# Substitutions in a minibinder against ABC-three component system middle component 2

The surface covered by the binder was a mostly helical patch of ABC-three component system middle component 2, from Actinomycetes, where hydrophobic side chains lie beside several acidic ones. All structures and binding outcomes described here were computed, and none was measured.

Target sequence (possibly one domain of the protein): MATSLLDTAFEAELRALVFLFLLDEPVNADYLGALDTLAINQLTFGIGNDNINGTHRLAAGELRARIDLMRRALKQLTLSNLATFEISTESAGFRITDQGAHIVNQLRTDYAERFFNAVLDTIEIVGHASTAHLAKIITSVEAAS

Starting binder, 63 residues: FVEQTIKFFRRQGVSEEEIENLMAEGIRIAEAAGKYDKESKDEAIAALFRKKIRQLRKEKRNQ

This is the structural model for those sequences.
Amino acid sequence: MATSLLDTAFEAELRALVFLFLLDEPVNADYLGALDTLAINQLTFGIGNDNINGTHRLAAGELRARIDLMRRALKQLTLSNLATFEISTESAGFRITDQGAHIVNQLRTDYAERFFNAVLDTIEIVGHASTAHLAKIITSVEAAS
Amino acid sequence: FVEQTIKFFRRQGVSEEEIENLMAEGIRIAEAAGKYDKESKDEAIAALFRKKIRQLRKEKRNQ
């Protein structure tokens, strides 16, 4: 496996925390996995001018791998009290805690800044799209390439 | 966060006046809670910026 950019468990936790911060609503791992795929591969999807973790070919199984990565990241954030799992009559999902928001407000790394911009650019294009819609976007690009 | 979101808002066409009003409101909220340090002010601004981002997301969905 090539390691053109580090996609470590720490980086995945950072990305998940930024997503939770900016979305500011309960979300699940499926949604974050789809958003993470879009945000990291912006050039492939025509969203922006940069791929956060470097240039790599979008693989058919990347969406599923990103979902699994986000699921693990969300569990770690919850154990660290940076996220909380919220259950309601209509939804279940993870939301950022005040402690988690405080951490995001203190981030100063180049990676965090680039990822912040990538998330904002992704939001600009997809808006409030559902998980199913995001998955269709991802698979449509795979089919056209 | 604050600086990056300001650049994003400018790209989205949010006026400088609205951006400045959000920042001023965040500062007022922090000071009303008795918090005058830069970090607390920035966090209050960030909370308002997050609400604005959510609004922009909803507007995109309506397109």

The binder's N-terminus and first helix lay against target Phe21, Phe116 and Leu120, while its third helix ran from target His102 past Asp24 and Glu25 to His128. Each mutant was made from, and compared with, the best design up to that point, called the parent. Substitutions always refer to the binder.

1. Glu43Tyr replaced a third-helix residue that hydrogen-bonded to target His102 and rested against Asn105. The mutant probably bound about as strongly as the parent, which was retained. Tyrosine packed against target Ala101 and Asn105, and the added packing may have offset the missing hydrogen bond.

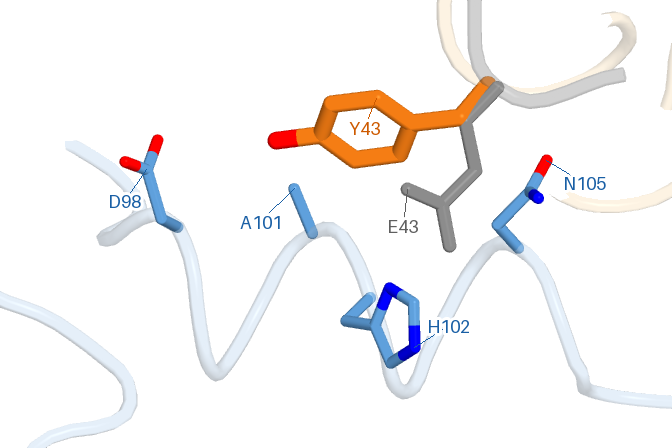
Glu43Tyr near target Ala101, His102 and Asn105, with the old side chain in gray, the new one in orange and target residues in blue. Here and below, any dashes link polar atoms that lie close in one sampled model; only those that persist from model to model count as bonds in the text.

2. Arg57Asp removed a third-helix arginine that formed a salt bridge with target Glu25, hydrogen-bonded to Tyr31 and lay against Leu23, Ile123 and His128. With this substitution, the binder was predicted to underperform the parent, and it could not be placed reliably on the target. Aspartate probably lacked the reach for those contacts and brought a negative charge toward target Glu25.

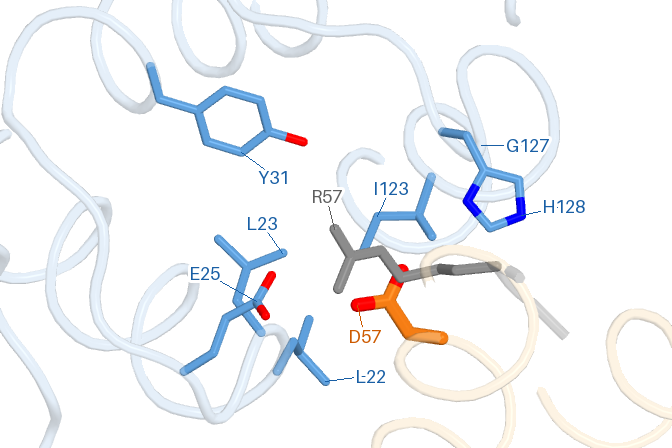
Arg57Asp with target Leu23, Glu25, Tyr31, Ile123 and His128.

3. Thr5Ile changed a first-helix residue that only grazed target Leu120. Predicted binding strength was higher, and this mutant became the parent. Isoleucine packed against target Phe116, suggesting that a larger, nonpolar side chain suited this hydrophobic spot. Nearby, binder Phe1 gained contacts with target Leu107 and Ala112, and binder Gln4 gained a hydrogen bond to target Asn117.

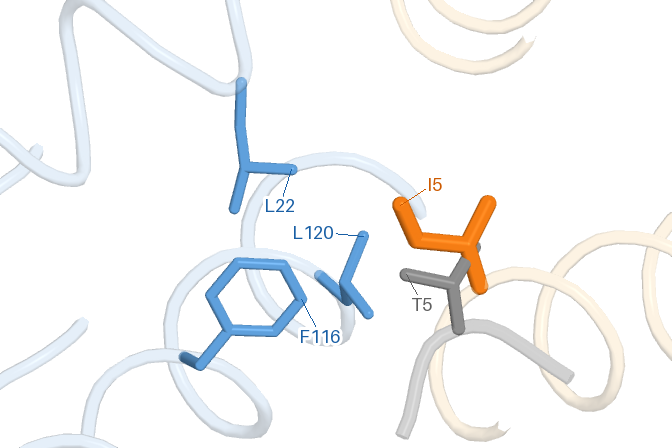
Thr5Ile with target Leu22, Phe116 and Leu120.

4. Phe1Met altered the N-terminal residue, whose ring now lay against target Val104, Leu107, Ala112, Glu113 and Phe116. The modelled interface was much more stable, and the mutant became the new parent. Methionine kept target Val104 and Phe116 and exchanged the other partners for Phe21 and Asn105. Its flexible chain may have settled between the target's two phenylalanines more comfortably than a rigid ring could.

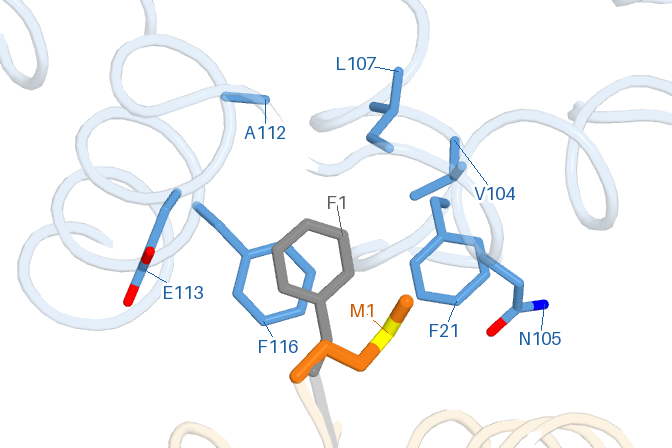
Phe1Met with target Phe21, Val104, Asn105, Leu107 and Phe116.

5. Met1Tyr put a ring in place of the methionine touching target Phe21, Val104, Asn105 and Phe116. Predicted affinity was far lower, so methionine stayed. Tyrosine packed against target Val104, Glu113 and Phe116 and hydrogen-bonded to the Leu107 backbone, but missed Phe21 and Asn105. Binder Gln4 and Arg57 also lost hydrogen bonds to the target backbone. Tyrosine sat much as phenylalanine had, again suggesting that a ring fitted this site less well.

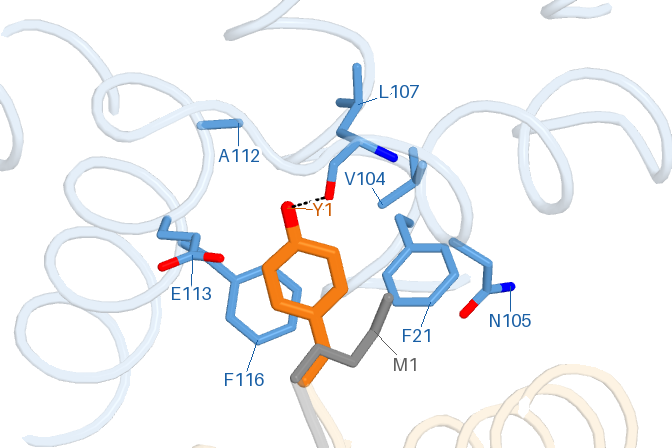
Met1Tyr with target Phe21, Val104, Leu107, Glu113 and Phe116.

6. Gln4Phe replaced a first-helix glutamine that packed against target Phe116 and Asn117 and hydrogen-bonded to Asn117 and the Glu113 backbone. Computed affinity was reduced, and the substitution was dropped. The ring touched all three target residues but could form neither hydrogen bond, and packing alone apparently did not compensate.

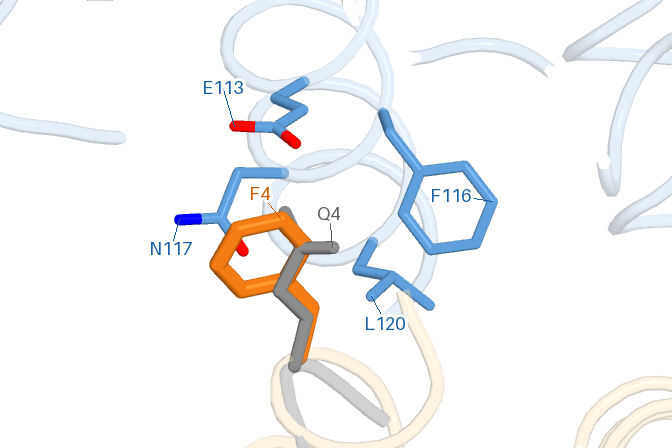
Gln4Phe with target Glu113, Phe116 and Asn117.

7. Arg57Lys exchanged one basic residue for another. In this parent, the arginine paired with target Glu25, hydrogen-bonded to Tyr31 and the Gly127 backbone, and touched Leu23 and Ile123. The mutant was predicted to bind about as strongly, and arginine was kept. Lysine preserved the salt bridge and both hydrogen bonds while packing against target Leu23 and Gly127. Given the aspartate result, a long, positive side chain seemed to be what mattered.

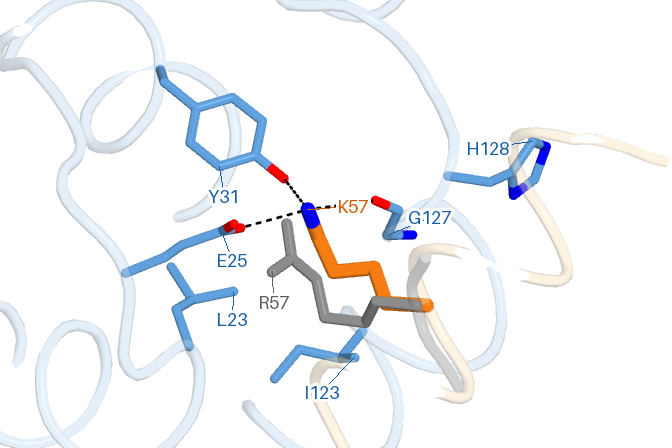
Arg57Lys with target Leu23, Glu25, Tyr31, Ile123 and Gly127.

8. Val2Ile and Lys7Glu in the first helix were combined with Glu16Asp in the second, at positions that made no persistent contact with the target. With all three included, the binder was expected to outbind the parent, and they were carried forward together. The new residues made no lasting contact either. Binder Arg54 gained packing against target Glu25, while binder Met1 lost target Val104 and binder Gln4 lost its bond to the target Glu113 backbone. These shifts did not explain the gain, and no single substitution could be credited.

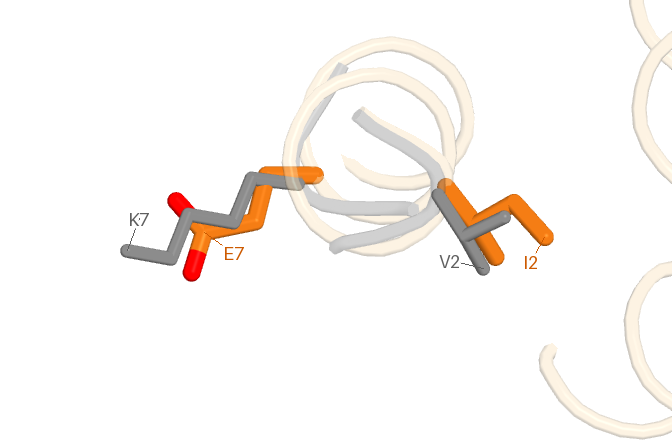
Val2Ile and Lys7Glu, with no target residue near enough to be drawn.

9. Ile53Leu changed a third-helix residue that lightly brushed target Leu22, Leu120 and Ile123. Binding seemed weaker in the prediction, so isoleucine remained. Leucine packed against target Leu120, but binder Phe8 lost target Ile123. Binder Arg57 also gave up its hydrogen bonds to target Tyr31 and Gly127, gaining one to the Leu23 backbone. The different branching may have nudged these neighbors out of place.

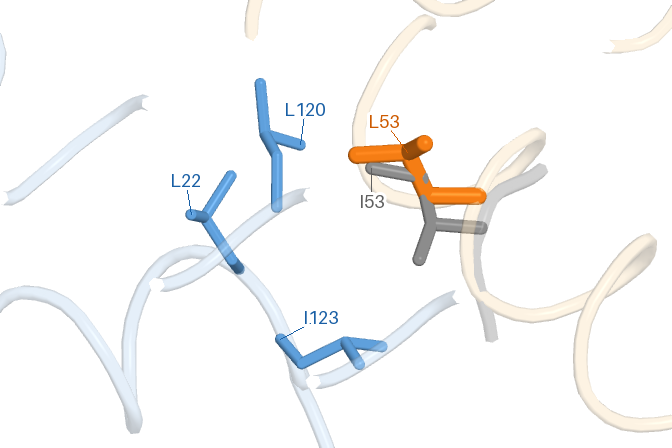
Ile53Leu with target Leu22, Leu120 and Ile123.

10. Gln12Arg placed a positive charge in the first helix, where glutamine had scarcely reached target Glu124. The computed interface was much less stable, and the parent stood. Arginine lay against target Glu124 without forming a salt bridge. Binder Phe8, Arg11 and Arg54 lost packing against target Ile123, Glu124 and Glu25, respectively, although binder Gln4 regained its backbone hydrogen bond. The new arginine may have crowded binder Arg11, which already paired with that glutamate.

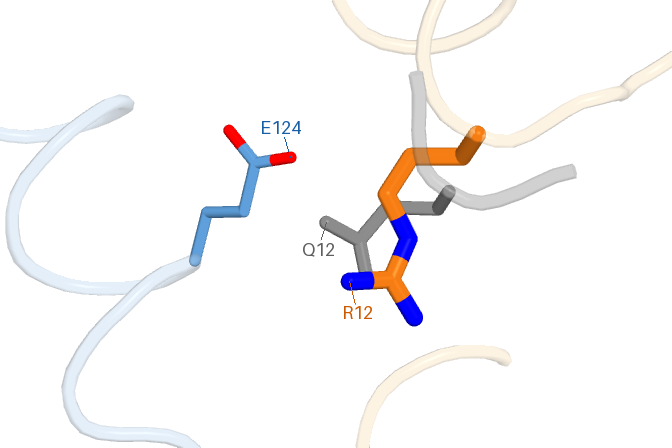
Gln12Arg beside target Glu124.

11. Arg54Ile removed a third-helix arginine that hydrogen-bonded to the backbone of target Asp24 and packed against Glu25, but also lay near the like charge of target Arg95. Predicted affinity was far lower, and arginine was retained. Isoleucine only packed against target Asp24, and binder Phe8 and Arg11 again lost some packing. A hydrogen-bond donor and positive charge beside this acidic loop were probably worth more than any relief from repulsion.

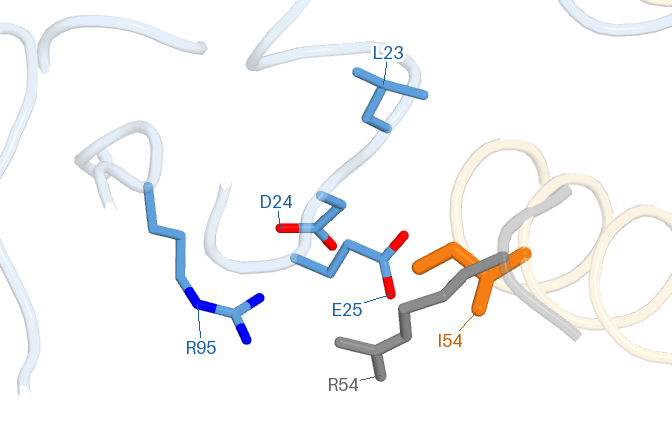
Arg54Ile with target Asp24, Glu25 and Arg95.

12. Arg50His, Arg54Tyr and Lys60His replaced three basic residues along the third helix. Arg50 had formed a salt bridge with target Asp24, packed against Phe21 and hydrogen-bonded to its backbone. Arg54 had engaged target Asp24 and Glu25, and Lys60 had touched target His128. Computed affinity was sharply reduced, and the set was discarded. No dependable binding position emerged. Losing positive charge opposite the acidic loop was a likely cause, though the three effects could not be separated.

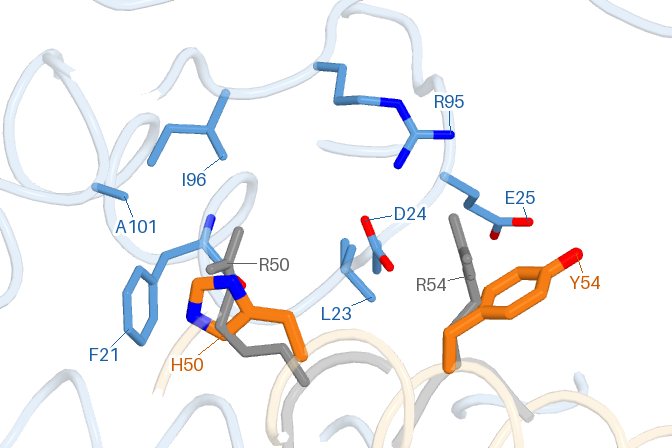
Arg50His and Arg54Tyr with target Phe21, Asp24, Glu25 and Arg95.

13. Glu43Ile returned to the glutamate that hydrogen-bonded to target His102 and touched Asn105. The mutant probably bound less strongly in the model and was not kept. Isoleucine retained only the contact with target Asn105. Like tyrosine, it gave up the hydrogen bond, but it did not reach target Ala101, which may account for the difference between them.

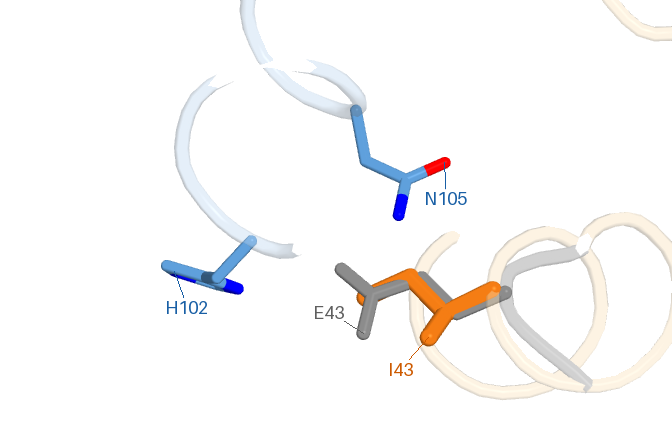
Glu43Ile with target His102 and Asn105.

14. Glu39Asp, Glu43Gly and Arg54Lys shortened three side chains of the third helix, which had hydrogen-bonded to target Gln106, His102 and the Asp24 backbone, respectively. Together, they were predicted to leave the binder weaker than the parent, and none was adopted. Aspartate formed a salt bridge with target Arg108 instead, and glycine hardly reached target Asn105. Lysine kept the backbone bond but lost the packing against target Glu25. The lost contacts, or glycine's tendency to destabilize helices, could have contributed.

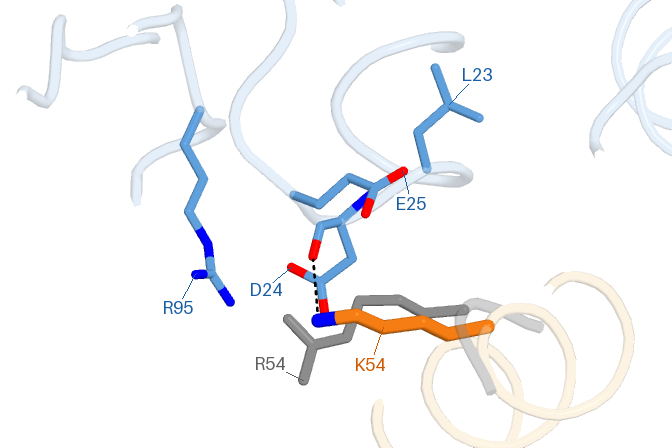
Arg54Lys with target Asp24, Glu25 and Arg95.

15. Arg50Glu reversed the charge of the residue that paired with target Asp24 and engaged both the ring and backbone of Phe21. Predicted binding strength was far below the parent's, so arginine stayed. The mutant's placement on the target was uncertain. Glutamate could not donate the backbone hydrogen bond and would probably have been repelled by target Asp24.

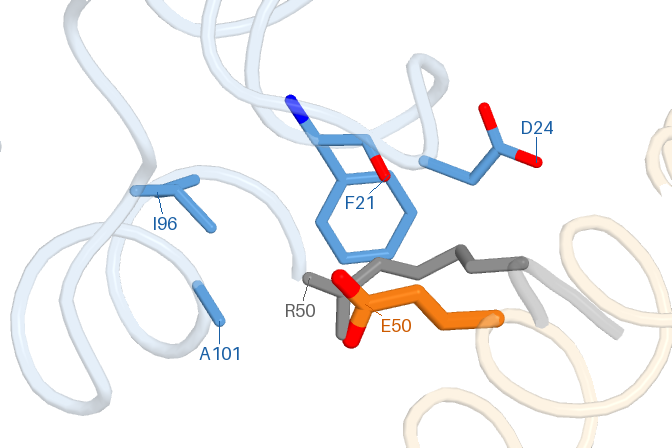
Arg50Glu with target Phe21, Asp24, Ile96 and Ala101.

16. Met1Phe and Ile5Thr restored two starting residues, alongside Glu39Asp. In the parent, Met1 touched target Phe21, Asn105 and Phe116, Ile5 touched Phe116, and Glu39 hydrogen-bonded to Gln106. The modelled interface was far less stable, and the parent was unchanged. Phenylalanine lay against target Phe21, Leu22 and Phe116, while threonine and aspartate only skimmed Leu120 and Arg108, respectively. Binder Gln4 lost its packing against target Phe116 and its bond to Asn117. Since this ring did reach target Phe21, that contact alone was apparently insufficient. Undoing two earlier gains plausibly explained the decline, although the aspartate's share was unknown.

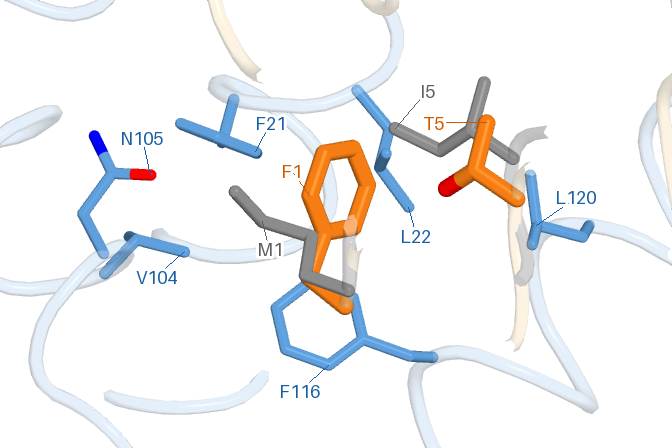
Met1Phe and Ile5Thr with target Phe21, Leu22, Phe116 and Leu120.

17. Arg50Tyr set an aromatic residue where arginine had contacted target Phe21 and Asp24. The expected affinity was much lower, and the mutant was set aside. No convincing arrangement of the complex was found. Because this neutral ring also fared badly, repulsion was unlikely to be the whole story for glutamate. Both substitutions removed arginine's salt bridge, and probably its hydrogen bond to the target backbone.

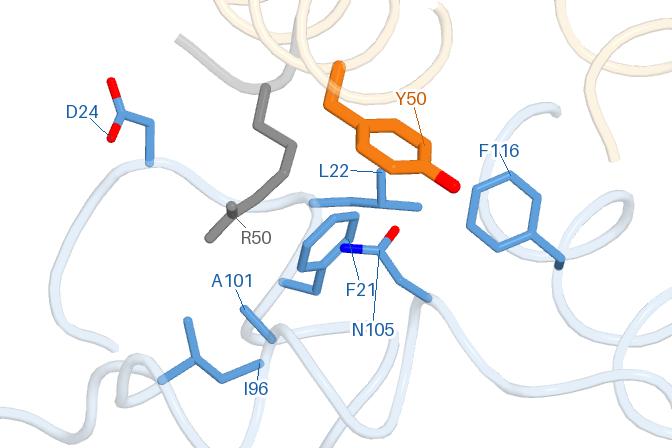
Arg50Tyr with target Phe21, Leu22, Asp24 and Ala101.

18. Arg11Phe, Gln12Phe and Glu43Arg changed both contacting helices. Arg11 had formed salt bridges with target Asp121 and Glu124, Gln12 had grazed Glu124, and Glu43 had hydrogen-bonded to His102. Predicted affinity was greatly reduced, and the parent was kept. The binder's position could not be modelled with any certainty. Exchanging salt bridges for nonpolar rings beside two carboxylates was a plausible cause, but none of these substitutions was tested alone.

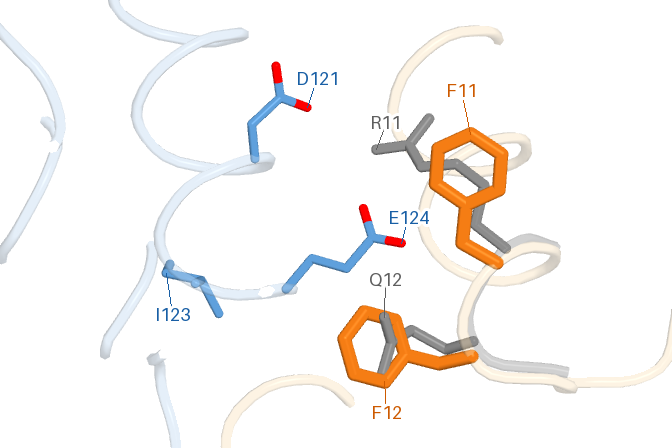
Arg11Phe and Gln12Phe, with the mutant overlaid on the parent's pose, near target Asp121, Ile123 and Glu124.

19. Met1Tyr was combined with Gln12Met and Glu39Asp. Met1 had packed against target Phe21, Asn105 and Phe116, Gln12 had brushed Glu124, and Glu39 had hydrogen-bonded to Gln106. The mutant was predicted to bind far less strongly and was not carried forward. Tyrosine touched target Val104, Leu107 and Phe116 and again bonded to the Leu107 backbone. The new methionine rested against target Glu124, and aspartate barely reached target Arg108. Met1Tyr had caused a large predicted loss by itself, so it may have accounted for much of this one.

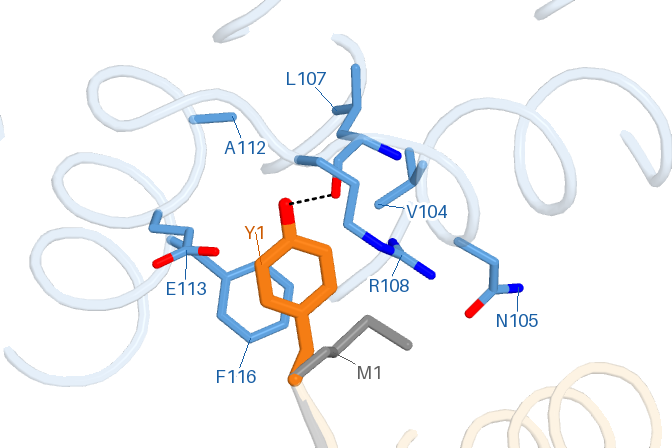
Met1Tyr with target Val104, Asn105, Leu107 and Phe116.

The best design overall was mutant 8, carrying Phe1Met, Val2Ile, Thr5Ile, Lys7Glu and Glu16Asp. Its interface was modelled with confidence, and it was predicted to bind far better than the starting design.

Final binder: MIEQIIEFFRRQGVSDEEIENLMAEGIRIAEAAGKYDKESKDEAIAALFRKKIRQLRKEKRNQ

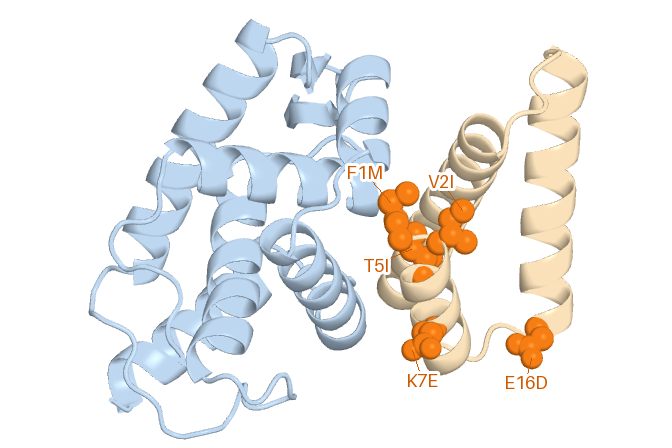
The final complex, with the target in pale blue, the binder in pale orange and side chains that differ from the start as orange spheres.

For this target, the predictions favored fitted hydrophobic packing at one end of the site and long basic side chains opposite its acidic residues. Around target Phe21 and Phe116, they preferred flexible methionine at binder position 1, isoleucine at 5 and hydrogen-bonding glutamine at 4. Along the acidic loop of target Asp24 and Glu25, they favored arginine at binder positions 50 and 54, and arginine or lysine at 57. Binder Phe8 covered target Leu120 and Ile123, and binder Arg11 paired with target Asp121 and Glu124, though neither was tested on its own. Binder position 43 accepted glutamate or tyrosine. The predictions argued against aromatic rings at binder positions 1, 4 and 50, acidic residues at 50 and 57, isoleucine at 43 and 54, leucine at 53 and arginine at 12.